Residue replacements in an antibody Fv modeled against an HTH iclR-type domain-containing protein

The target was an HTH iclR-type domain-containing protein from Streptosporangiaceae, represented by this sequence: MSQMSHETFDLSPDQAAVFQAVSQLESSADGPGHLPQIAREAGVGPERARQVLDELTRELGLVIAMDDPRNPDEGPFYRVQSLR

The starting Fv, its heavy (H:) and light (L:) chains each numbered sequentially, was: VH: EVQLQESGPSLVKPSQTLSLTCSVTGDLVSHGISSWIRKFPGNKLEYMGYIMYNGNTSYHPSLKSRISITRDTSKNQYYLQLNSVTTEDTATYYCAREDLEYWGQGTSVTVSS VL: DIVLTQSPATLSVTPGDSVSLSCRASQSVSDELHWYQQKSHESPRLLIKYAAYSASGIPSRFSGSGSGTDFTLSINSVETEDFGMYFCQQTNSWPTTFGGGTKLEIK

In silico complex, binder last:
């Protein structure tokens, strides 16, 4: 039986960095991150981070974008896919 | 608009293999995560397993010896095979995608002599 | 496996009543608890994800709360279209599991 493992995903360096940033921010005291926080944590520019987040959410299914009802103008926040 | 549709036999004999197809429109099976869920008589739901964008699978431990989930990205379909079925496999089978936001209509399968 | 216990098994109400449905986990599932509605002859419909976040297109009368082991789905002013089965699901631990359901029926 295979199990989902982040080390077995064939991610590009930017995809791995952004994925790790999403995971770290989700576990932090400040909670899940929006795009600017994720870009900073991953060490990539905001435009590149947005592109990578689109790949991770839409194409790979490794990240979930969630609406933030308390701050609708700030865009979604992101969490790691809950299947473990 | 994402749509999923299960297809396959409604009656299977014990010891045979149950084979089901999920046809997907409005999204690519080569993306994301594709799942099979079943509901037994008495409203018990069981998450059977999934296949990911890269082809990796995970299966419910109670099924791992007899379940297979595969896909054909050129047909935009994914499949369930359940070997050596018994009457306890009688259930409604659902395919689902995107953290179970999209479900097929379900297909009823009876395992009976 | 994590066992989810839903109570009550059946809840009889009149349209316009407000109700709460309970889901209790055998061990902590953090906030990874999701709620589904299933009406007769229909597929499940995702209502609430991650304990408290509404899925797309879900009426605001549905809300969720809780964390750890004790979770609640609330329906403010039940409408006739709301009758059916409600299931919780945890995704904190593999295998992901569902509760046994609560049937919401007309009194």
């Amino acid at each position: 039986m295979s199990q989902m493992s982040h080390e077995t995903f064939d991610l590009s360096p930017d995809q791995a960095a952004v994925f790790q940033a999403v995971s770290q921010l989700e576990s932090s005291a400040d909670g899940p991150g929006h795009l600017p926080q994720i870009a900073r944590e991953a060490g990539v520019g905001p435009e590149r981070a947005r592109q990578v987040l689109d790949e991770l959410t839409r194409e790979l299914g490794l990240v979930i974008a969630m609406d933030d009802p308390r701050n609708p103008d700030e865009g979604p926040f992101y969490r790691v896919q809950s299947l473990r | 608009e994402v749509q999923l549709q299960e297809s396959g036999p409604s009656l299977v004999k014990p010891s045979q293999t149950l084979s089901l197809t999920c046809s997907v429109t409005g999204d690519l099976v080569s993306h994301g995560i594709s799942s099979w869920i079943r509901k037994f008589p008495g409203n018990k739901l069981e998450y059977m397993g999934y296949i990911m964008y890269n082809g990796n699978t995970s299966y419910h431990p109670s099924l791992k010896s007899r379940i297979s989930i595969t896909r054909d990205t050129s047909k935009n379909q994914y499949y369930l095979q359940l070997n050596s079925v018994t009457t306890e496999d009688t259930a409604t089978y659902y395919c689902a995608r995107e953290d179970l936001e999209y479900w097929g209509q379900g297909t009823s399968v009876t395992v009976s002599s | 496996d994590i066992v989810l216990t839903q109570s009550p098994a059946t809840l009889s109400v009149t349209p316009g009543d407000s109700v709460s449905l309970s889901c209790r986990a055998s061990q902590s599932v953090s906030d990874e608890l999701h709620w589904y509605q299933q009406k007769s002859h229909e597929s499940p419909r995702l209502l609430i994800k991650y304990a408290a976040y509404s899925a797309s297109g879900i009426p605001s009368r549905f809300s969720g709360s809780g964390s750890g082991t004790d979770f609640t789905l609330s329906i403010n002013s039940v409408e006739t279209e709301d009758f059916g089965m409600y299931f919780c699901q945890q995704t904190n631990s593999w295998p992901t599991t569902f509760g046994g359901g609560t049937k919401l029926e007309i009194k």

All structures described here were computed, and the changes in binding are estimates drawn from them that have not been tested by experiment.

1. Introduced into CDR-H2, aspartate in place of H:Ser58 left the predicted affinity about the same, and the starting design remained the parent sequence. Neither side chain made steady contact with the target, although the pose shifted. H:Tyr53 gained a hydrogen bond to the target backbone at Phe9, and L:Tyr50 did so at target Val80 and Ser82, while H:Ile33 and H:Tyr50 parted from target Leu83. These gains and losses may have offset one another.

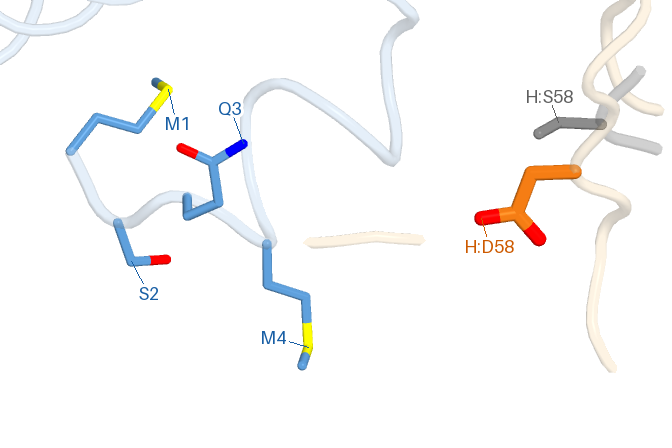
Aspartate (new side chain, orange) in place of H:Ser58 (old side chain, gray), with target Met1, Ser2, Gln3 and Met4 (blue). Only one of the repeated predictions is pictured each time, with dashes for its possible hydrogen bonds; a bond that most other predictions lack is treated as absent in the text.

2. Introducing tryptophan in place of H:Tyr59, asparagine in place of L:Asp31 and isoleucine in place of L:Tyr50 brought a steep decline in predicted binding. In the parent sequence, L:Asp31 in CDR-L1 formed a salt bridge with target Arg79, and L:Tyr50 in CDR-L2 lay against target Met66 and Arg79; H:Tyr59 had no lasting contact. The variant could not be placed reliably on the target. Removing both a charge and a ring from around the arginine was a plausible cause, but the replacements were not separated.

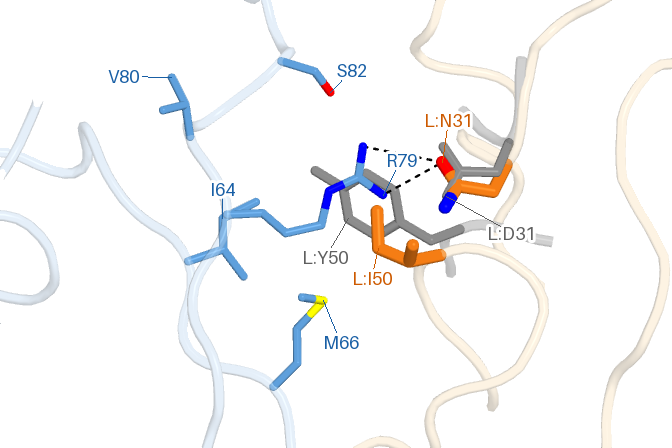
Isoleucine in place of L:Tyr50 and asparagine in place of L:Asp31, with target Ile64, Met66 and Arg79.

3. With histidine in place of H:Asp99, the parent sequence was predicted to be much the better binder. This CDR-H3 aspartate had formed a hydrogen bond with target Gln81, and no dependable pose emerged without it. A compact carboxylate readily accepts such bonds, and the bulkier, mostly neutral imidazole probably could not reproduce the arrangement.

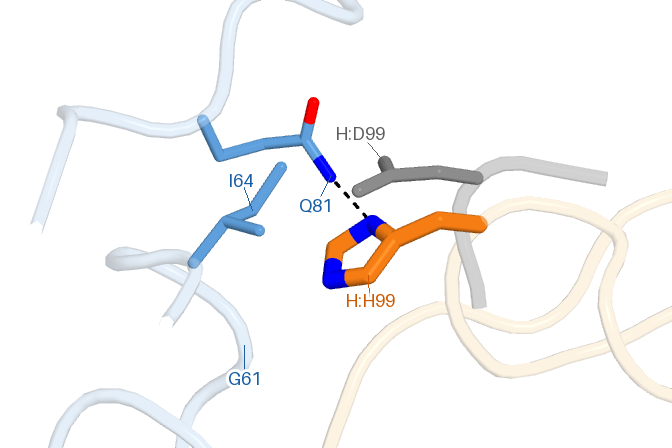
Histidine in place of H:Asp99, with target Gly61, Ile64 and Gln81.

4. The expected effect of asparagine in place of H:Ser30, asparagine in place of H:Gly32 and proline in place of H:Ile33 was far weaker binding. In the original CDR-H1, H:Ser30 grazed target Glu59, H:Gly32 joined it through a backbone-to-backbone hydrogen bond, and H:Ile33 rested on target Gln81 and Leu83. The variant's position was uncertain. Losing a flexible glycine beside a new, rigid proline may have reshaped the loop.

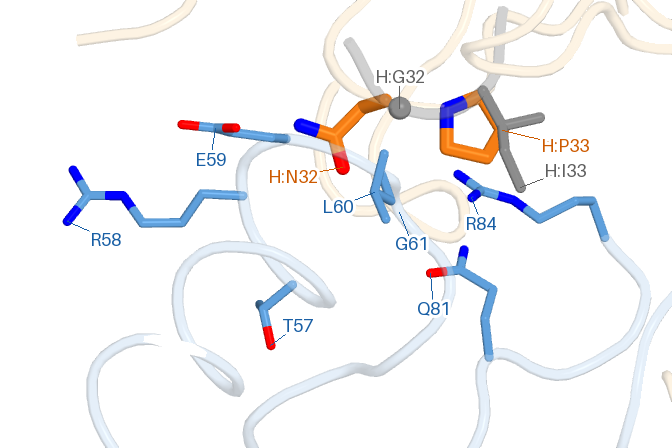
Proline in place of H:Ile33 and asparagine in place of H:Gly32, with target Glu59, Leu60 and Gln81.

5. Placed in CDR-L2, methionine in place of L:Tyr53 severely compromised the computed affinity. The tyrosine had packed against target Met66 and Phe77, whereas the variant had no well-defined pose. Methionine is hydrophobic but flexible, which suggested that this patch needed the broad, flat face of a ring.

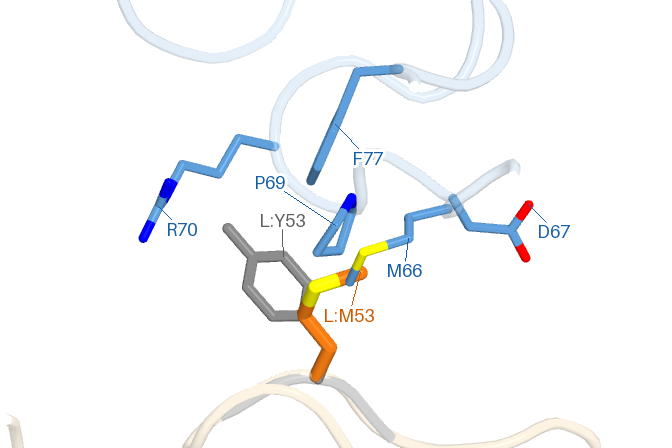
Methionine in place of L:Tyr53, overlaid on the parent pose, with target Met66, Pro69 and Phe77.

6. Introducing phenylalanine in place of L:Asp31 produced a decline in modeled binding. The salt bridge to target Arg79 disappeared, and the ring found no steady partner. Elsewhere, target Leu83 exchanged its contact with H:Ile33 for contacts with H:Tyr47 and L:Thr96. That packing apparently did not make up for the lost charge pair.

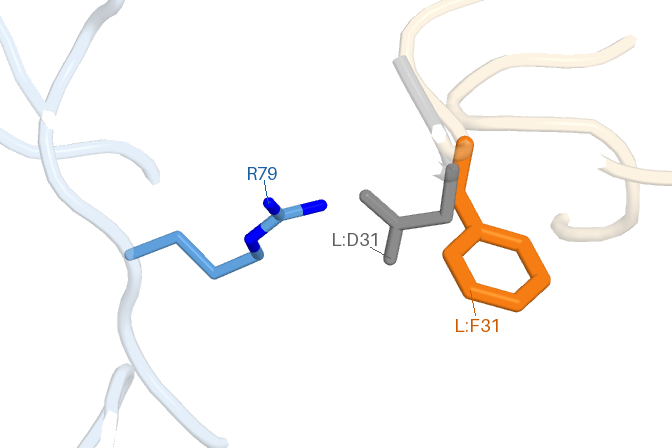
Phenylalanine in place of L:Asp31, with target Arg79.

7. Against a variant with glutamate in place of L:Asp31, glycine in place of L:Tyr50 and tyrosine in place of L:Thr91, the parent sequence was by far the better predicted binder. No trustworthy pose was obtained. Glutamate kept the charge that had paired with target Arg79, but glycine removed the ring lying on target Met66 and Arg79, and a bulky tyrosine replaced the small CDR-L3 residue hydrogen-bonded to target Ser82. Any of the three could have contributed.

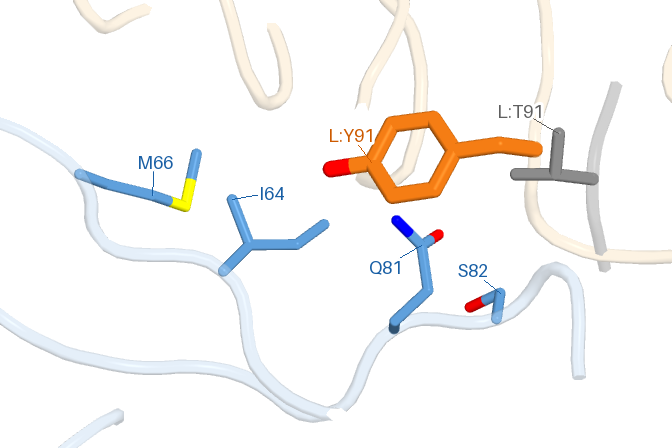
Tyrosine in place of L:Thr91, with target Ile64, Met66, Gln81 and Ser82.

8. The predicted effect of arginine in place of H:Tyr50 was that binding became much weaker. This CDR-H2 tyrosine had leaned on target Leu83, and the arginine variant could not be positioned with confidence. A charged group was presumably a poor substitute for a ring beside a leucine, and nearby target Arg84 may have added repulsion.

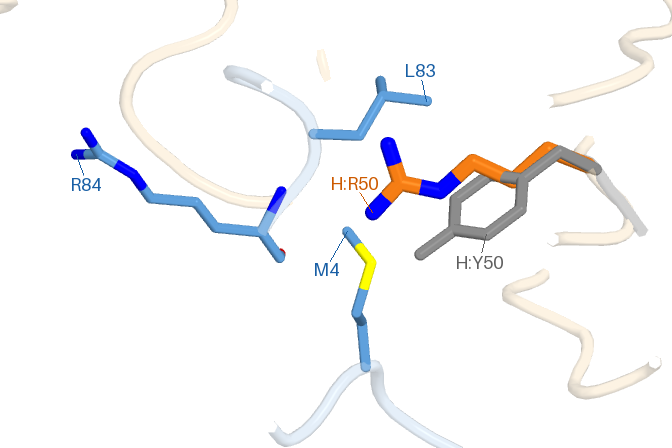
Arginine in place of H:Tyr50, overlaid on the parent pose, with target Met4, Leu83 and Arg84.

9. Introduced into the binder, glutamate in place of L:Tyr53 gave a greatly reduced predicted affinity. The ring that had covered target Met66 and Phe77 was gone, and the binding arrangement was unresolved. A carboxylate is costly to bury against nonpolar residues, but since methionine had also fared badly, loss of the ring was the simpler explanation.

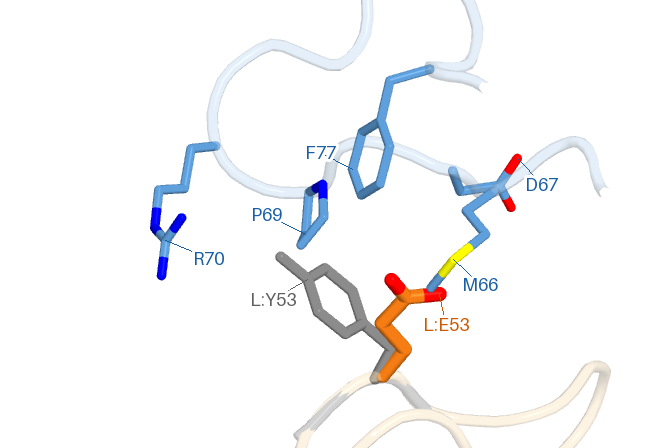
Glutamate in place of L:Tyr53, overlaid on the parent pose, with target Met66, Asp67 and Phe77.

10. Combining tyrosine in place of H:His31, asparagine in place of H:Ile33 and isoleucine in place of H:Tyr53 led to a large decline in computed binding. H:His31 had lain against target Glu59, H:Ile33 against target Gln81 and Leu83, and H:Tyr53 against target Leu60 and Leu62. Poorer coverage of these leucines may have mattered, although simultaneous replacements and an unreliable pose left the cause open.

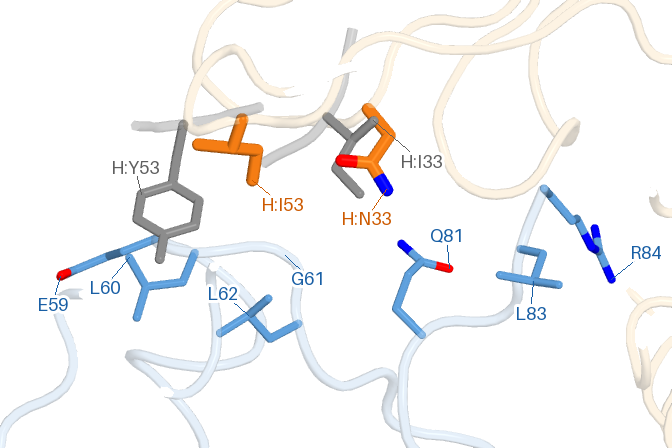
Isoleucine in place of H:Tyr53 and asparagine in place of H:Ile33, with target Leu60, Leu62, Gln81 and Leu83.

11. With leucine in place of H:Gly32, valine in place of H:Ile33 and leucine in place of L:Tyr53, the parent sequence was expected to remain much the stronger binder. The variant found no convincing pose. It added bulk where the backbone had bonded to target Glu59, shortened the side chain on target Gln81 and Leu83, and removed the ring from target Met66 and Phe77. The result agreed with trials 5 and 9 without isolating the ring's share.

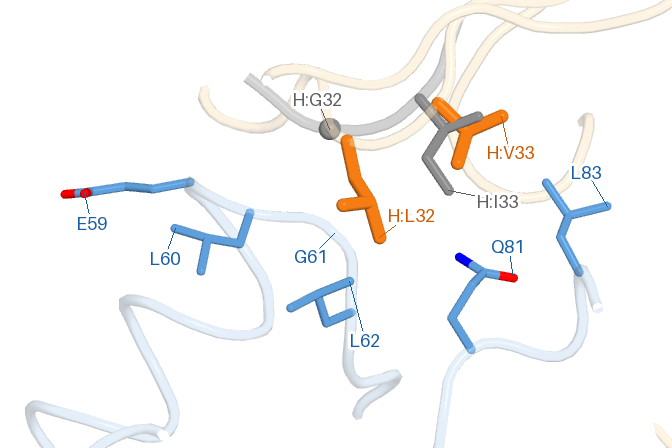
Leucine in place of H:Gly32 and valine in place of H:Ile33, overlaid on the parent pose, with target Glu59, Gln81 and Leu83.

12. Introducing aspartate in place of L:Asn92 yielded an improvement in predicted binding, and this variant succeeded the starting design as the parent sequence. The CDR-L3 asparagine had only brushed target Arg84; the aspartate settled against target Met1, while H:Asp99 lost its hydrogen bond to target Gln81. These contacts did not readily explain the gain. A negative charge may have suited the surroundings of target Arg84, but no salt bridge was seen.

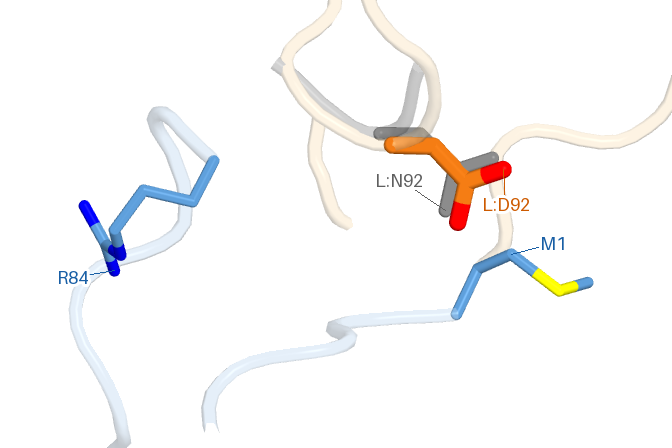
Aspartate in place of L:Asn92, with target Met1 and Arg84.

13. Introduced into CDR-L1, lysine in place of L:Glu32 improved the modeled affinity and was carried forward alongside L:Asp92. The glutamate had sat close to target Glu26, bringing like charges together. The lysine lay against target Ser82, and the hydrogen bond from H:Asp99 to target Gln81 returned. As no new salt bridge appeared, relief of repulsion was a likely contributor, together with these contacts.

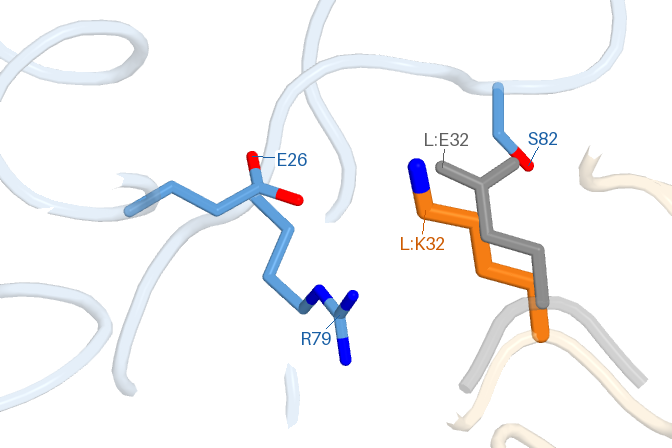
Lysine in place of L:Glu32, with target Glu26, Arg79 and Ser82.

14. Introducing phenylalanine in place of L:Tyr53 caused no appreciable shift in predicted binding, and the tyrosine was retained. Both rings packed against target Met66, Pro69 and Phe77. Read alongside the methionine and glutamate variants, this implied that the aromatic ring did the work and the hydroxyl was dispensable.

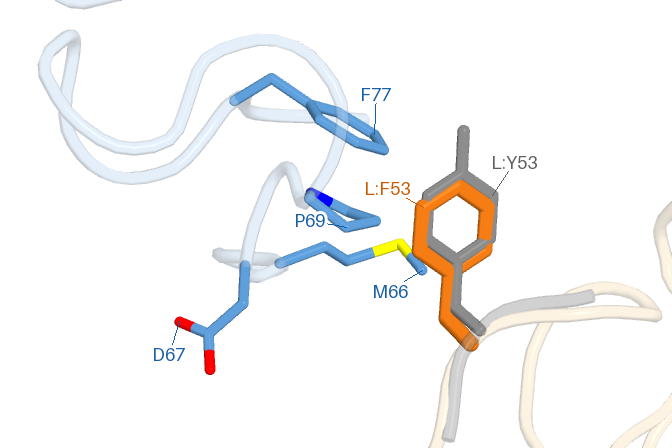
Phenylalanine in place of L:Tyr53, with target Met66, Pro69 and Phe77.

15. With asparagine in place of H:Met52, the parent sequence remained the better predicted binder. The CDR-H2 methionine had made glancing contact with target Glu7 and Leu62, and the asparagine merely skimmed target Leu60. L:Tyr50 gained a hydrogen bond to the backbone of target Ser82, but L:Thr96 came away from target Leu83. The shorter, polar side chain seemed to give up reach without finding a partner.

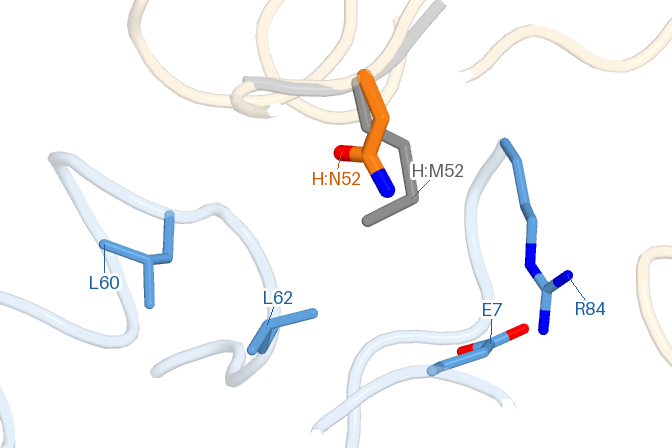
Asparagine in place of H:Met52, with target Glu7, Leu60 and Leu62.

16. The predicted effect of arginine in place of H:Met52, glycine in place of H:Ser58 and glycine in place of H:Glu98 was stronger binding, and all three were kept. Unlike the loosely engaged methionine, H:Arg52 packed against target Glu7 and Phe9 and formed a salt bridge with the glutamate. H:Tyr50 traded its contact with target Leu83 for a hydrogen bond to target Glu7. H:Ile33 left target Gln81, and L:Thr91 lost a backbone hydrogen bond to target Ser82. Neither glycine site touched the target steadily before or after. The long, positive arginine offered the most visible explanation, but it was never tested alone.

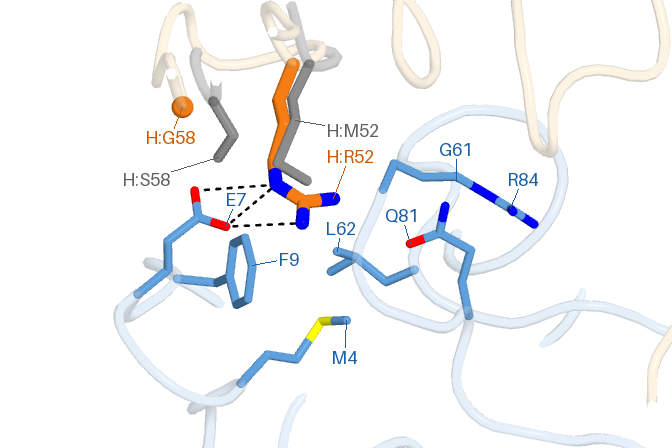
Arginine in place of H:Met52 and glycine in place of H:Ser58, with target Met4, Glu7, Phe9 and Leu62.

The best design overall carried H:Arg52, H:Gly58, H:Gly98, L:Lys32 and L:Asp92. It had a confidently modeled interface and was predicted to bind far better than the starting Fv. Its sequence was: VH: EVQLQESGPSLVKPSQTLSLTCSVTGDLVSHGISSWIRKFPGNKLEYMGYIRYNGNTGYHPSLKSRISITRDTSKNQYYLQLNSVTTEDTATYYCARGDLEYWGQGTSVTVSS VL: DIVLTQSPATLSVTPGDSVSLSCRASQSVSDKLHWYQQKSHESPRLLIKYAAYSASGIPSRFSGSGSGTDFTLSINSVETEDFGMYFCQQTDSWPTTFGGGTKLEIK

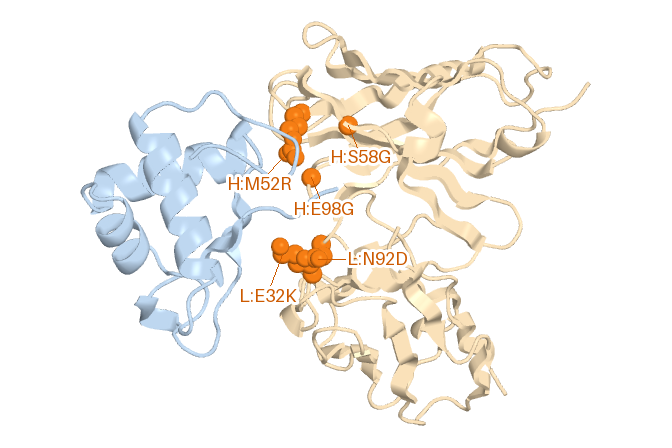
The final complex, with the target in pale blue, the binder in pale orange and the side chains that differ from the start as orange spheres.

In the light chain, the predictions favored an aromatic ring, tyrosine or phenylalanine, at L:53 against target Met66 and Phe77, and aspartate at L:31 opposite target Arg79. They preferred lysine to glutamate at L:32 and, for less evident reasons, aspartate to asparagine at L:92. The final interface also held L:Tyr50 across target Ile64, Met66, Arg79 and Ser82, the small hydroxyl-bearing L:Thr91 at target Ser82 and Leu83, and L:Trp94 on target Arg84, although none of these was varied alone.

In the heavy chain, they favored H:Asp99 as a hydrogen-bond partner for target Gln81, tyrosine at H:50 and, in company with the two new glycines, arginine at H:52 facing target Glu7. H:Tyr53 covered the nonpolar target residues Phe9, Leu60 and Leu62, while H:His31 and the backbone of H:Gly32 engaged target Glu59. The predictions argued against stripping rings from the interface, breaking the salt bridge to target Arg79 or leaving an acid beside target Glu26. On the evidence of combined replacements only, they also discouraged remodeling CDR-H1 around its glycine.